Researcher: The target is a SnoaL-like domain-containing protein: MTSPTAAAAKNAETIRAFADGQNNIDRQAIEALLTEDATFYPGARDALFEGREAFLDALLGWLNNHEDGRFKILTEIYTDDEAVNEWRFVAKTKDGADVDTHGIDYFKLRDGKILSKSSFRKV

The starting binder is: MLTKEKLKKLLEEPGVKPEDFEEVVEEEKDEVFGIVDFDDPKYKPVQDLIKKVASDNGLSSPEAAVELAAILLRMARKLKEEQ

In silico complex, binder last:
């Protein structure tokens, strides 16, 4: 097999749609991409948000606490049940300070939907 | 930048055995610290890999570096087996 498996290709579609949903702050688009029991680890050993609604509330709350925020996906790698990508996030804080950060997101997927998202922010 | 080529090269690090990280992936990070948090020369290649992952990816947390290293090695192994 010289291309991604069918599962990996579906996972790529899901993660790219998720990235678009984040940049559009589109709750309904993101919701459709999550399993009901999806979990969100916004920092490796920090808080954990369990379930699709808590995931969405935490993610969108963080995004809405910025102005003109935009994720750019720099690299991405997919398997049949996992994904990892490297991103750059550019925004302003509400008091006008510049935000320009990089990180890595790790995803577990089930049946083409996101089961978990773990973020590793670079310093 | 993180690429498939860089992931596969992690499997070529001297003395690194991907199977040593399979337990890390299946269990919580706290158990990994029991393996890598000491001066035992047996685990130096694992410690060096974790430091490389931290440096290459700008991570300051040792716990984050261990977790990411385990993830990347597991994914690299899976990608290699698919070829």
């Amino acid at each position: 097999m010289t291309s991604p498996t069918a599962a990996a290709a579906k996972n790529a579609e899901t993660i790219r749609a998720f990235a678009d949903g984040q940049n559009n702050i589109d709750r309904q688009a993101i919701e459709a991409l999550l399993t009901e029991d999806a979990t969100f680890y916004p920092g490796a050993r920090d808080a954990l948000f369990e379930g699709r609604e808590a995931f969405l509330d935490a993610l969108l709350g963080w995004l809405n606490n910025h102005e003109d925020g935009r994720f750019k996906i720099l690299t991405e790698i997919y398997t049949d049940d996992e994904a990892v990508n490297e991103w750059r996030f550019v925004a302003k804080t509400k008091d006008g300070a510049d935000v320009d950060t990089h990180g890595i997101d790790y995803f577990k997927l089930r049946d083409g939907k996101i089961l978990s998202k773990s973020s590793f922010r670079k310093v | 930048m993180l690429t498939k080529e860089k992931l596969k090269k992690l499997l070529e690090e001297p003395g690194v055995k991907p199977e040593d990280f399979e337990e890390v992936v299946e269990e919580e990070k706290d158990e990994v610290f029991g393996i890598v948090d000491f001066d035992d020369p047996k685990y130096k290649p694992v410690q060096d890999l974790i430091k490389k992952v931290a440096s290459d990816n700008g991570l300051s947390s040792p716990e984050a570096a261990v977790e990411l290293a385990a993830i990347l090695l597991r994914m690299a192994r899976k990608l290699k087996e698919e070829q």

Modeller: All structures and binding outcomes here are computational estimates, not measurements.

Researcher: So if I introduce Asp30Gly, Met75Tyr and Leu79Gln into the binder, does binding go down?

Modeller: Yes, predicted binding drops sharply, leaving no reliable pose. Originally, Asp30 forms a salt bridge with target Arg45, Met75 nestles against target Val84 and Tyr106, and Leu79 meets target Thr79. Lost charge pairing or crowding by tyrosine could be responsible.

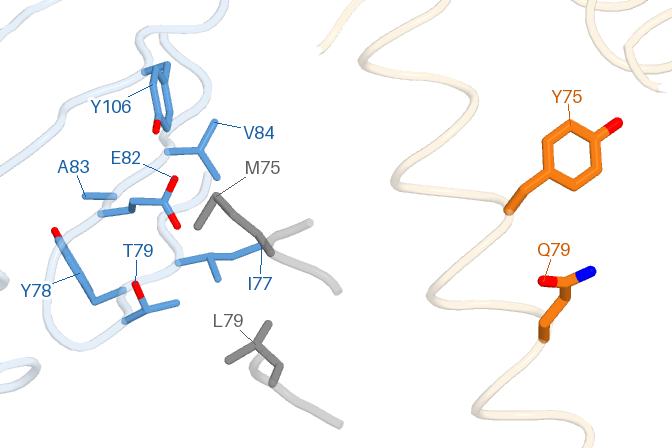
Met75Tyr and Leu79Gln overlaid on the earlier pose near target Thr79, Val84 and Tyr106, with old side chains gray, new ones orange and target residues blue. Each close-up shows one of several predicted models, with close polar atoms joined by dashes; the discussion ignores those that don't recur across predictions.

Researcher: How do Lys52Trp, Gly58Pro and Met75Leu alter the interaction?

Modeller: The predicted interaction is enhanced, making this the running best. Lys52 has no stable partner, whereas Trp52 hydrogen-bonds to target His102 and Lys122 and covers target Gly103 and Ile104, a surface that plausibly suits a broad ring. Pro58 keeps the backbone hydrogen bond to target Val123 and adds packing. Leu75 trades target Ala83 and Tyr106 for Ile77. The binder shifts, engaging helix 3 as its N-terminus loses contacts. No substitution can take sole credit.

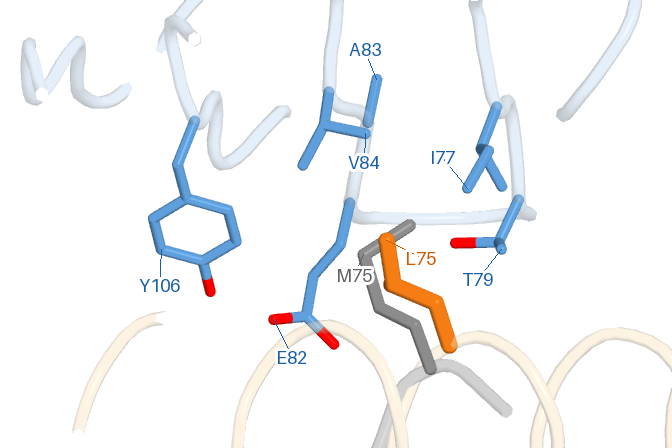
Met75Leu near target Ile77, Glu82 and Val84.

Researcher: Do Gly34Asp, Ala64Ile and Lys80Glu undermine what the running best does well?

Modeller: No, this design keeps pace in the predictions, but isn't carried forward. Ile64 touches target Phe120 as alanine does, and binder positions 34 and 80 make no lasting contact.

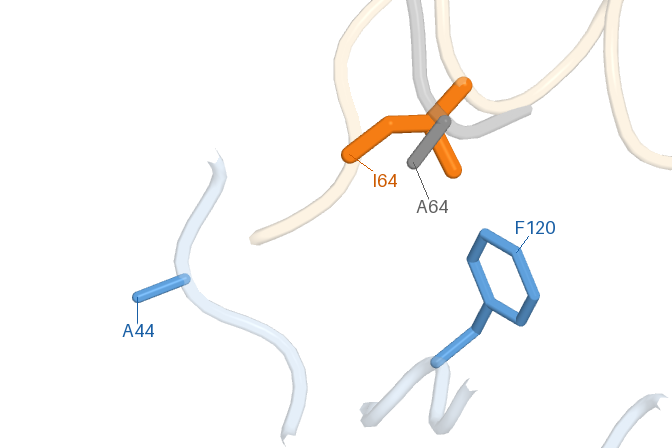
Ala64Ile near target Ala44 and Phe120.

Researcher: How does binding shift, if at all, with Lys6Glu, Ala64Ile and Lys80Glu?

Modeller: Computed binding shifts far downward. Ile64 still meets target Phe120, and binder positions 6 and 80 remain unengaged. Comparison with the previous design casts suspicion on Lys6Glu, but the contacts don't explain the loss.

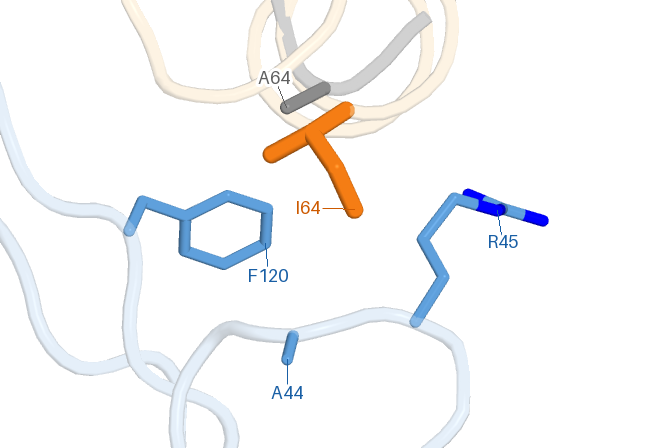
Ala64Ile near target Ala44, Arg45 and Phe120.

Researcher: Do Leu49Ile, Glu67Pro and Glu82Gln strengthen, weaken or preserve binding?

Modeller: They weaken it, by this estimate. Ile49 loses leucine's contact with target Glu86, while Gln82 keeps the hydrogen bond to target Asp80's backbone. Pro67 gives up target Phe120 and, lacking a backbone amide hydrogen, may distort helix 4.

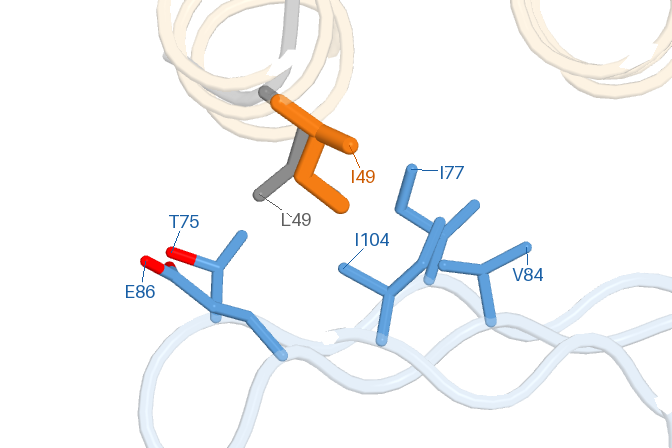
Leu49Ile near target Thr75, Ile77 and Glu86.

Researcher: If I introduce Ser60Gly, Glu67Tyr and Glu82Lys, does binding go down?

Modeller: Yes, modelled binding plunges, with no dependable placement. In the running best, Ser60 bonds backbone to backbone with target Arg121, Glu67 touches target Phe120, and binder Glu82 sits beside target Asp80 and Asp81. Lysine looks complementary to those acids, but any benefit fails to rescue this combination.

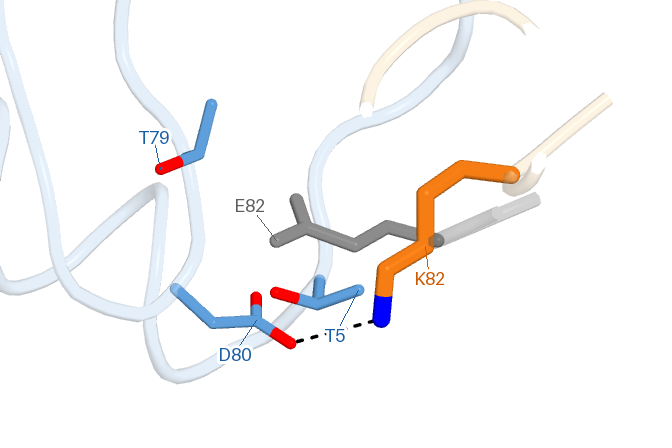
Glu82Lys near target Thr79 and Asp80.

Researcher: State how Trp52Lys, Pro58Asp and Leu75Met alter the interaction.

Modeller: It is greatly diminished in the prediction, and the pose is uncertain. This removes the ring lying on target His102 through Ile104, the proline against target Val123 and the leucine against target Ile77. Since the starting binder docks with Lys52 and Met75, Asp58 may add harm of its own.

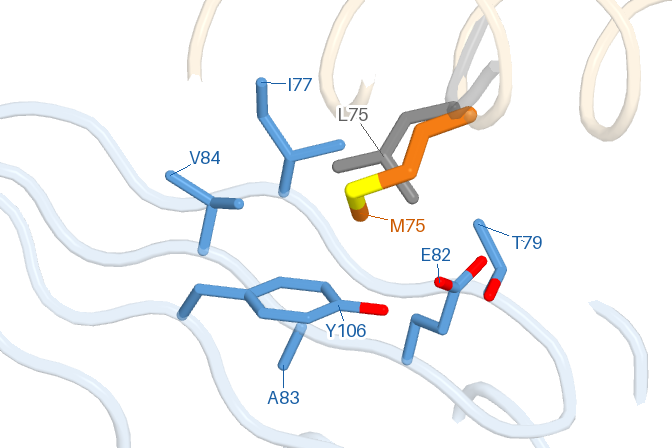
Leu75Met near target Ile77, Val84 and Tyr106.

Researcher: Do Val46Ser, Ser55Asn and Leu72Gln undermine the running best?

Modeller: Yes, severely, with no convincing complex predicted. Beforehand, Val46 rests on target Ile77, Leu72 grazes target Ile77 and Val84, and Ser55 hydrogen-bonds to target Lys122. Polar replacements at 46 and 72 probably suit that greasy patch poorly.

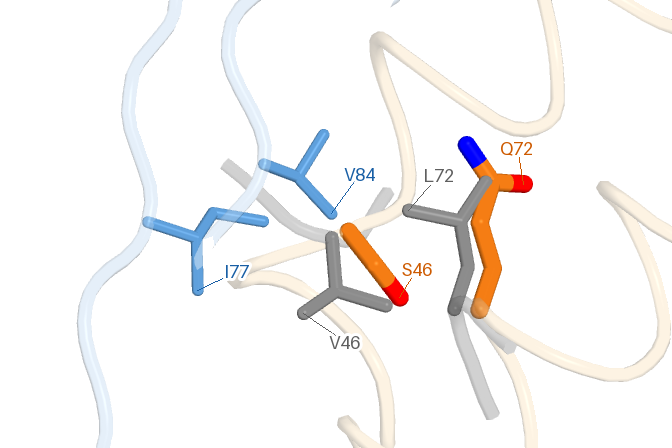
Leu72Gln and Val46Ser near target Ile77 and Val84.

Researcher: Can you tell me how binding shifts with Leu49Ile, Leu59Gly and Glu82Gln?

Modeller: Steeply downward, in a prediction with no settled pose. Ile49 and Gln82 both appear in an earlier design that still docks, so suspicion falls on Leu59Gly. It removes a side chain lying against target Phe120 and Lys122 and may loosen the binder's loop.

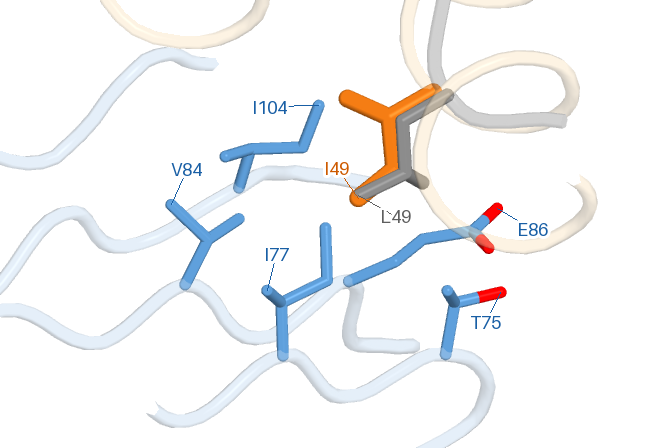
Leu49Ile near target Thr75, Ile77 and Ile104.

Researcher: What is your best estimate for Trp52Met, Glu67Phe and Leu79Tyr?

Modeller: They greatly weaken predicted binding and leave the docking unresolved. Methionine cannot reproduce Trp52's flat ring against target His102 through Ile104. The new aromatics might also crowd target Phe120 and Thr79, which Glu67 and Leu79 respectively touch.

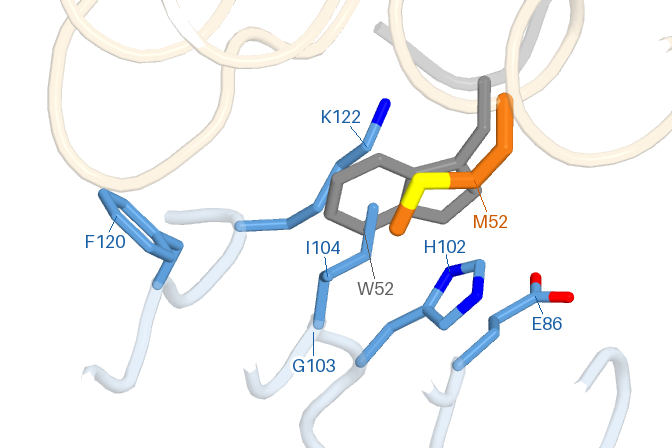
Trp52Met near target His102, Ile104 and Lys122.

Researcher: So with Trp52Asp, Glu63Arg and Glu82Lys, does binding go down?

Modeller: Yes, it is expected to drop heavily, and no clear pose emerges. Binder Glu63 has no regular partner to lose, but binder Glu82 hydrogen-bonds to target Asp80's backbone. A small, charged aspartate also seems a poor replacement for tryptophan over target Ile104.

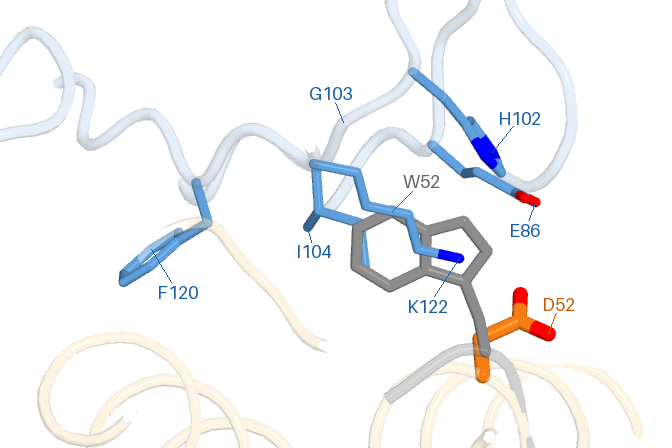
Trp52Asp near target Glu86, His102 and Ile104.

Researcher: How do Trp52Lys, Asn57Trp and Pro58Gly alter the interaction?

Modeller: The computed interaction is much diminished, without a trustworthy pose. Trp52 and Asn57 both hold target Lys122, and Pro58 meets target Val123. Changing all three probably unsettles the grip on the target's tail.

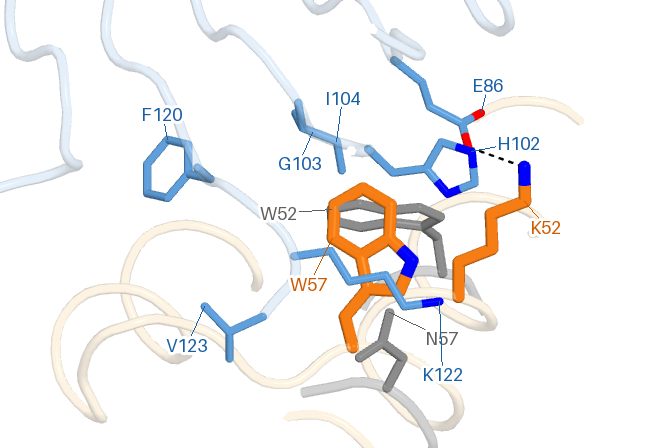
Trp52Lys and Asn57Trp near target His102, Lys122 and Val123.

Researcher: Do Leu59Gly, Leu72Asn and Glu82Arg undermine the running best?

Modeller: Yes, badly, and the prediction cannot place the binder reliably. Leu59's packing against target Phe120 is removed, Leu72's light touch on target Ile77 and Val84 gives way to a polar group, and arginine replaces the glutamate bonded to target Asp80. Their effects can't be separated.

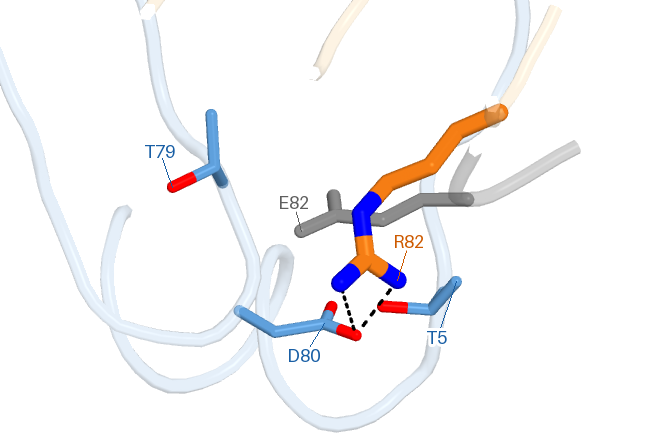
Glu82Arg near target Thr79 and Asp80.

Researcher: How does binding shift, if at all, with Asn57Val, Glu63His and Lys78Asn?

Modeller: Predicted binding shifts sharply downward. Val57 retains the contacts with target Lys122, and binder position 63 stays unengaged. Lys78, however, forms salt bridges with target Asp81 and Glu82, whereas the shorter, neutral Asn78 only brushes the latter. That loss is the likeliest cause.

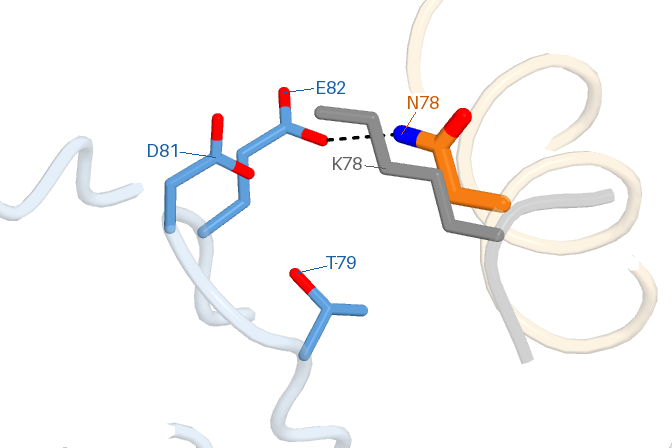
Lys78Asn near target Thr79, Asp81 and Glu82.

Researcher: Do Arg74Phe, Lys78Asn and Gln83Ser strengthen, weaken or preserve binding?

Modeller: They weaken it drastically, by this estimate, leaving no credible pose. Binder Gln83 has no stable contact, but Arg74 pairs with target Glu82 and hydrogen-bonds to target Tyr106. Removing it along with Lys78 probably deprives the acidic patch of its partners.

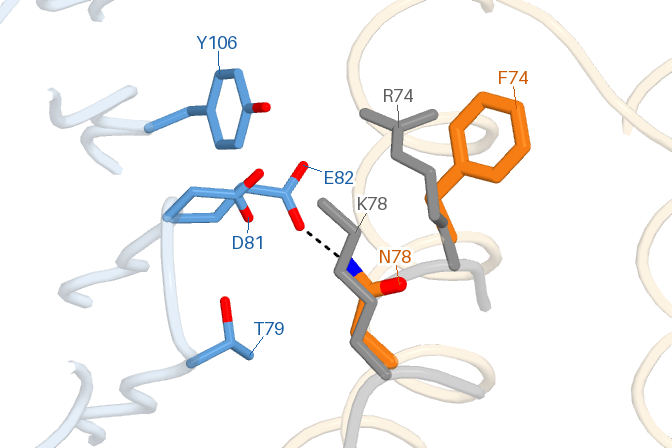
Lys78Asn and Arg74Phe near target Asp81, Glu82 and Tyr106.

Researcher: If I introduce Lys29Glu, Gln47Val and Ala64Ile, does binding go down?

Modeller: No, predicted binding goes up, and this becomes the running best. Binder positions 29 and 47 have no persistent contact before or after, and position 64 stays on target Phe120. Elsewhere, Leu75 gains target Thr79, while Leu49, Pro58 and Glu67 each lose some packing. These contacts don't explain the gain, and Ala64Ile brings no improvement in its earlier combinations.

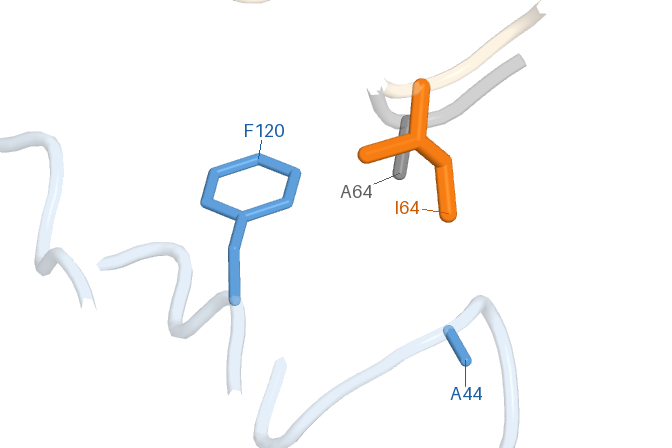
Ala64Ile beside target Ala44 and Phe120.

Researcher: State how Lys42Arg, Asn57Trp and Pro58Asp alter the interaction.

Modeller: The modelled interaction is strongly diminished, and its geometry is uncertain. In the running best, Lys42 is unengaged, Asn57 leans on target Lys122, and Pro58 skims target Lys122 and Val123. Added bulk or lost proline rigidity may disturb this binder loop.

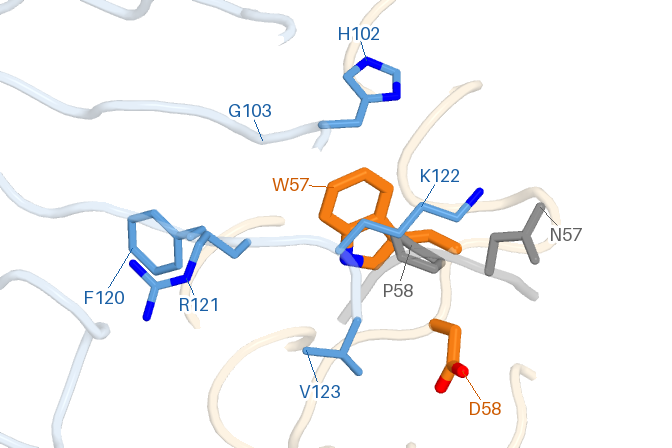
Asn57Trp and Pro58Asp near target Lys122 and Val123.

Researcher: Do Asp40Ser, Pro58Ala and Ile71Tyr undermine the running best?

Modeller: Yes, predicted binding falls a long way, with no well-defined complex. Asp40 has no steady partner and Pro58 only glancing ones, but Ile71 sits against target Tyr106, where a larger ring may not fit.

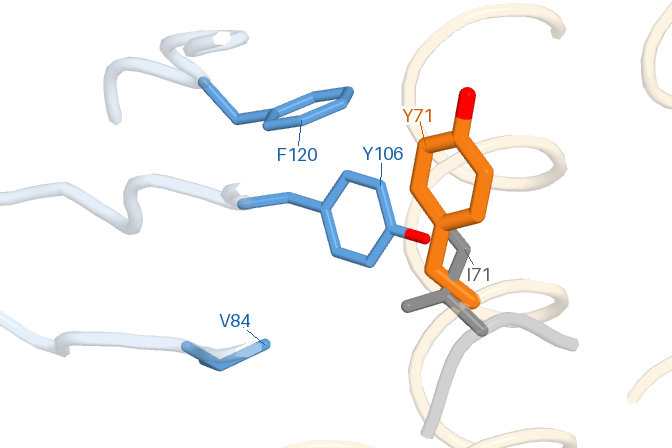
Ile71Tyr near target Val84, Tyr106 and Phe120.

Researcher: Which design is best overall?

Modeller: The one carrying Lys52Trp, Gly58Pro and Met75Leu, then Lys29Glu, Gln47Val and Ala64Ile. It has a confidently modelled interface and is predicted to bind far better than the start: MLTKEKLKKLLEEPGVKPEDFEEVVEEEEDEVFGIVDFDDPKYKPVVDLIKWVASDNPLSSPEIAVELAAILLRLARKLKEEQ

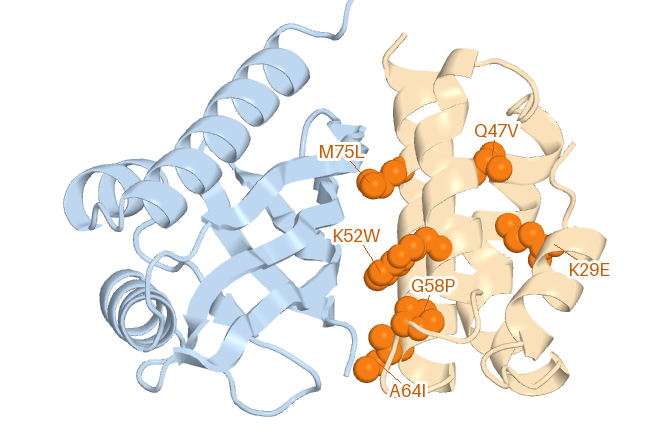
The whole final complex, with the target pale blue, the binder pale orange and side chains that differ from the start as orange spheres.

Researcher: What does this target want from a binder?

Modeller: The predictions favor tryptophan at binder position 52, spread over target His102 through Ile104. They favor nonpolar side chains nearby: Pro45, Val46 and Leu75 around target Ile77, Leu49 on target Thr75, Ile71 on target Tyr106, and Leu79 on target Thr79. Leu59, Ile64 and Leu68 surround target Phe120. Long, positive side chains at binder 74 and 78 complement target Asp81 and Glu82, while binder Glu82 hydrogen-bonds to target Asp80's backbone.

Because the substitutions come in groups, individual warnings are inferences. The predictions disfavor replacing binder Trp52, neutralizing 74 or 78, making 46 or 72 polar, and putting a positive charge at 82. They also argue against tryptophan at 57, aspartate at 58, glycine at 59, and proline or new aromatic rings on the binding face of helix 4.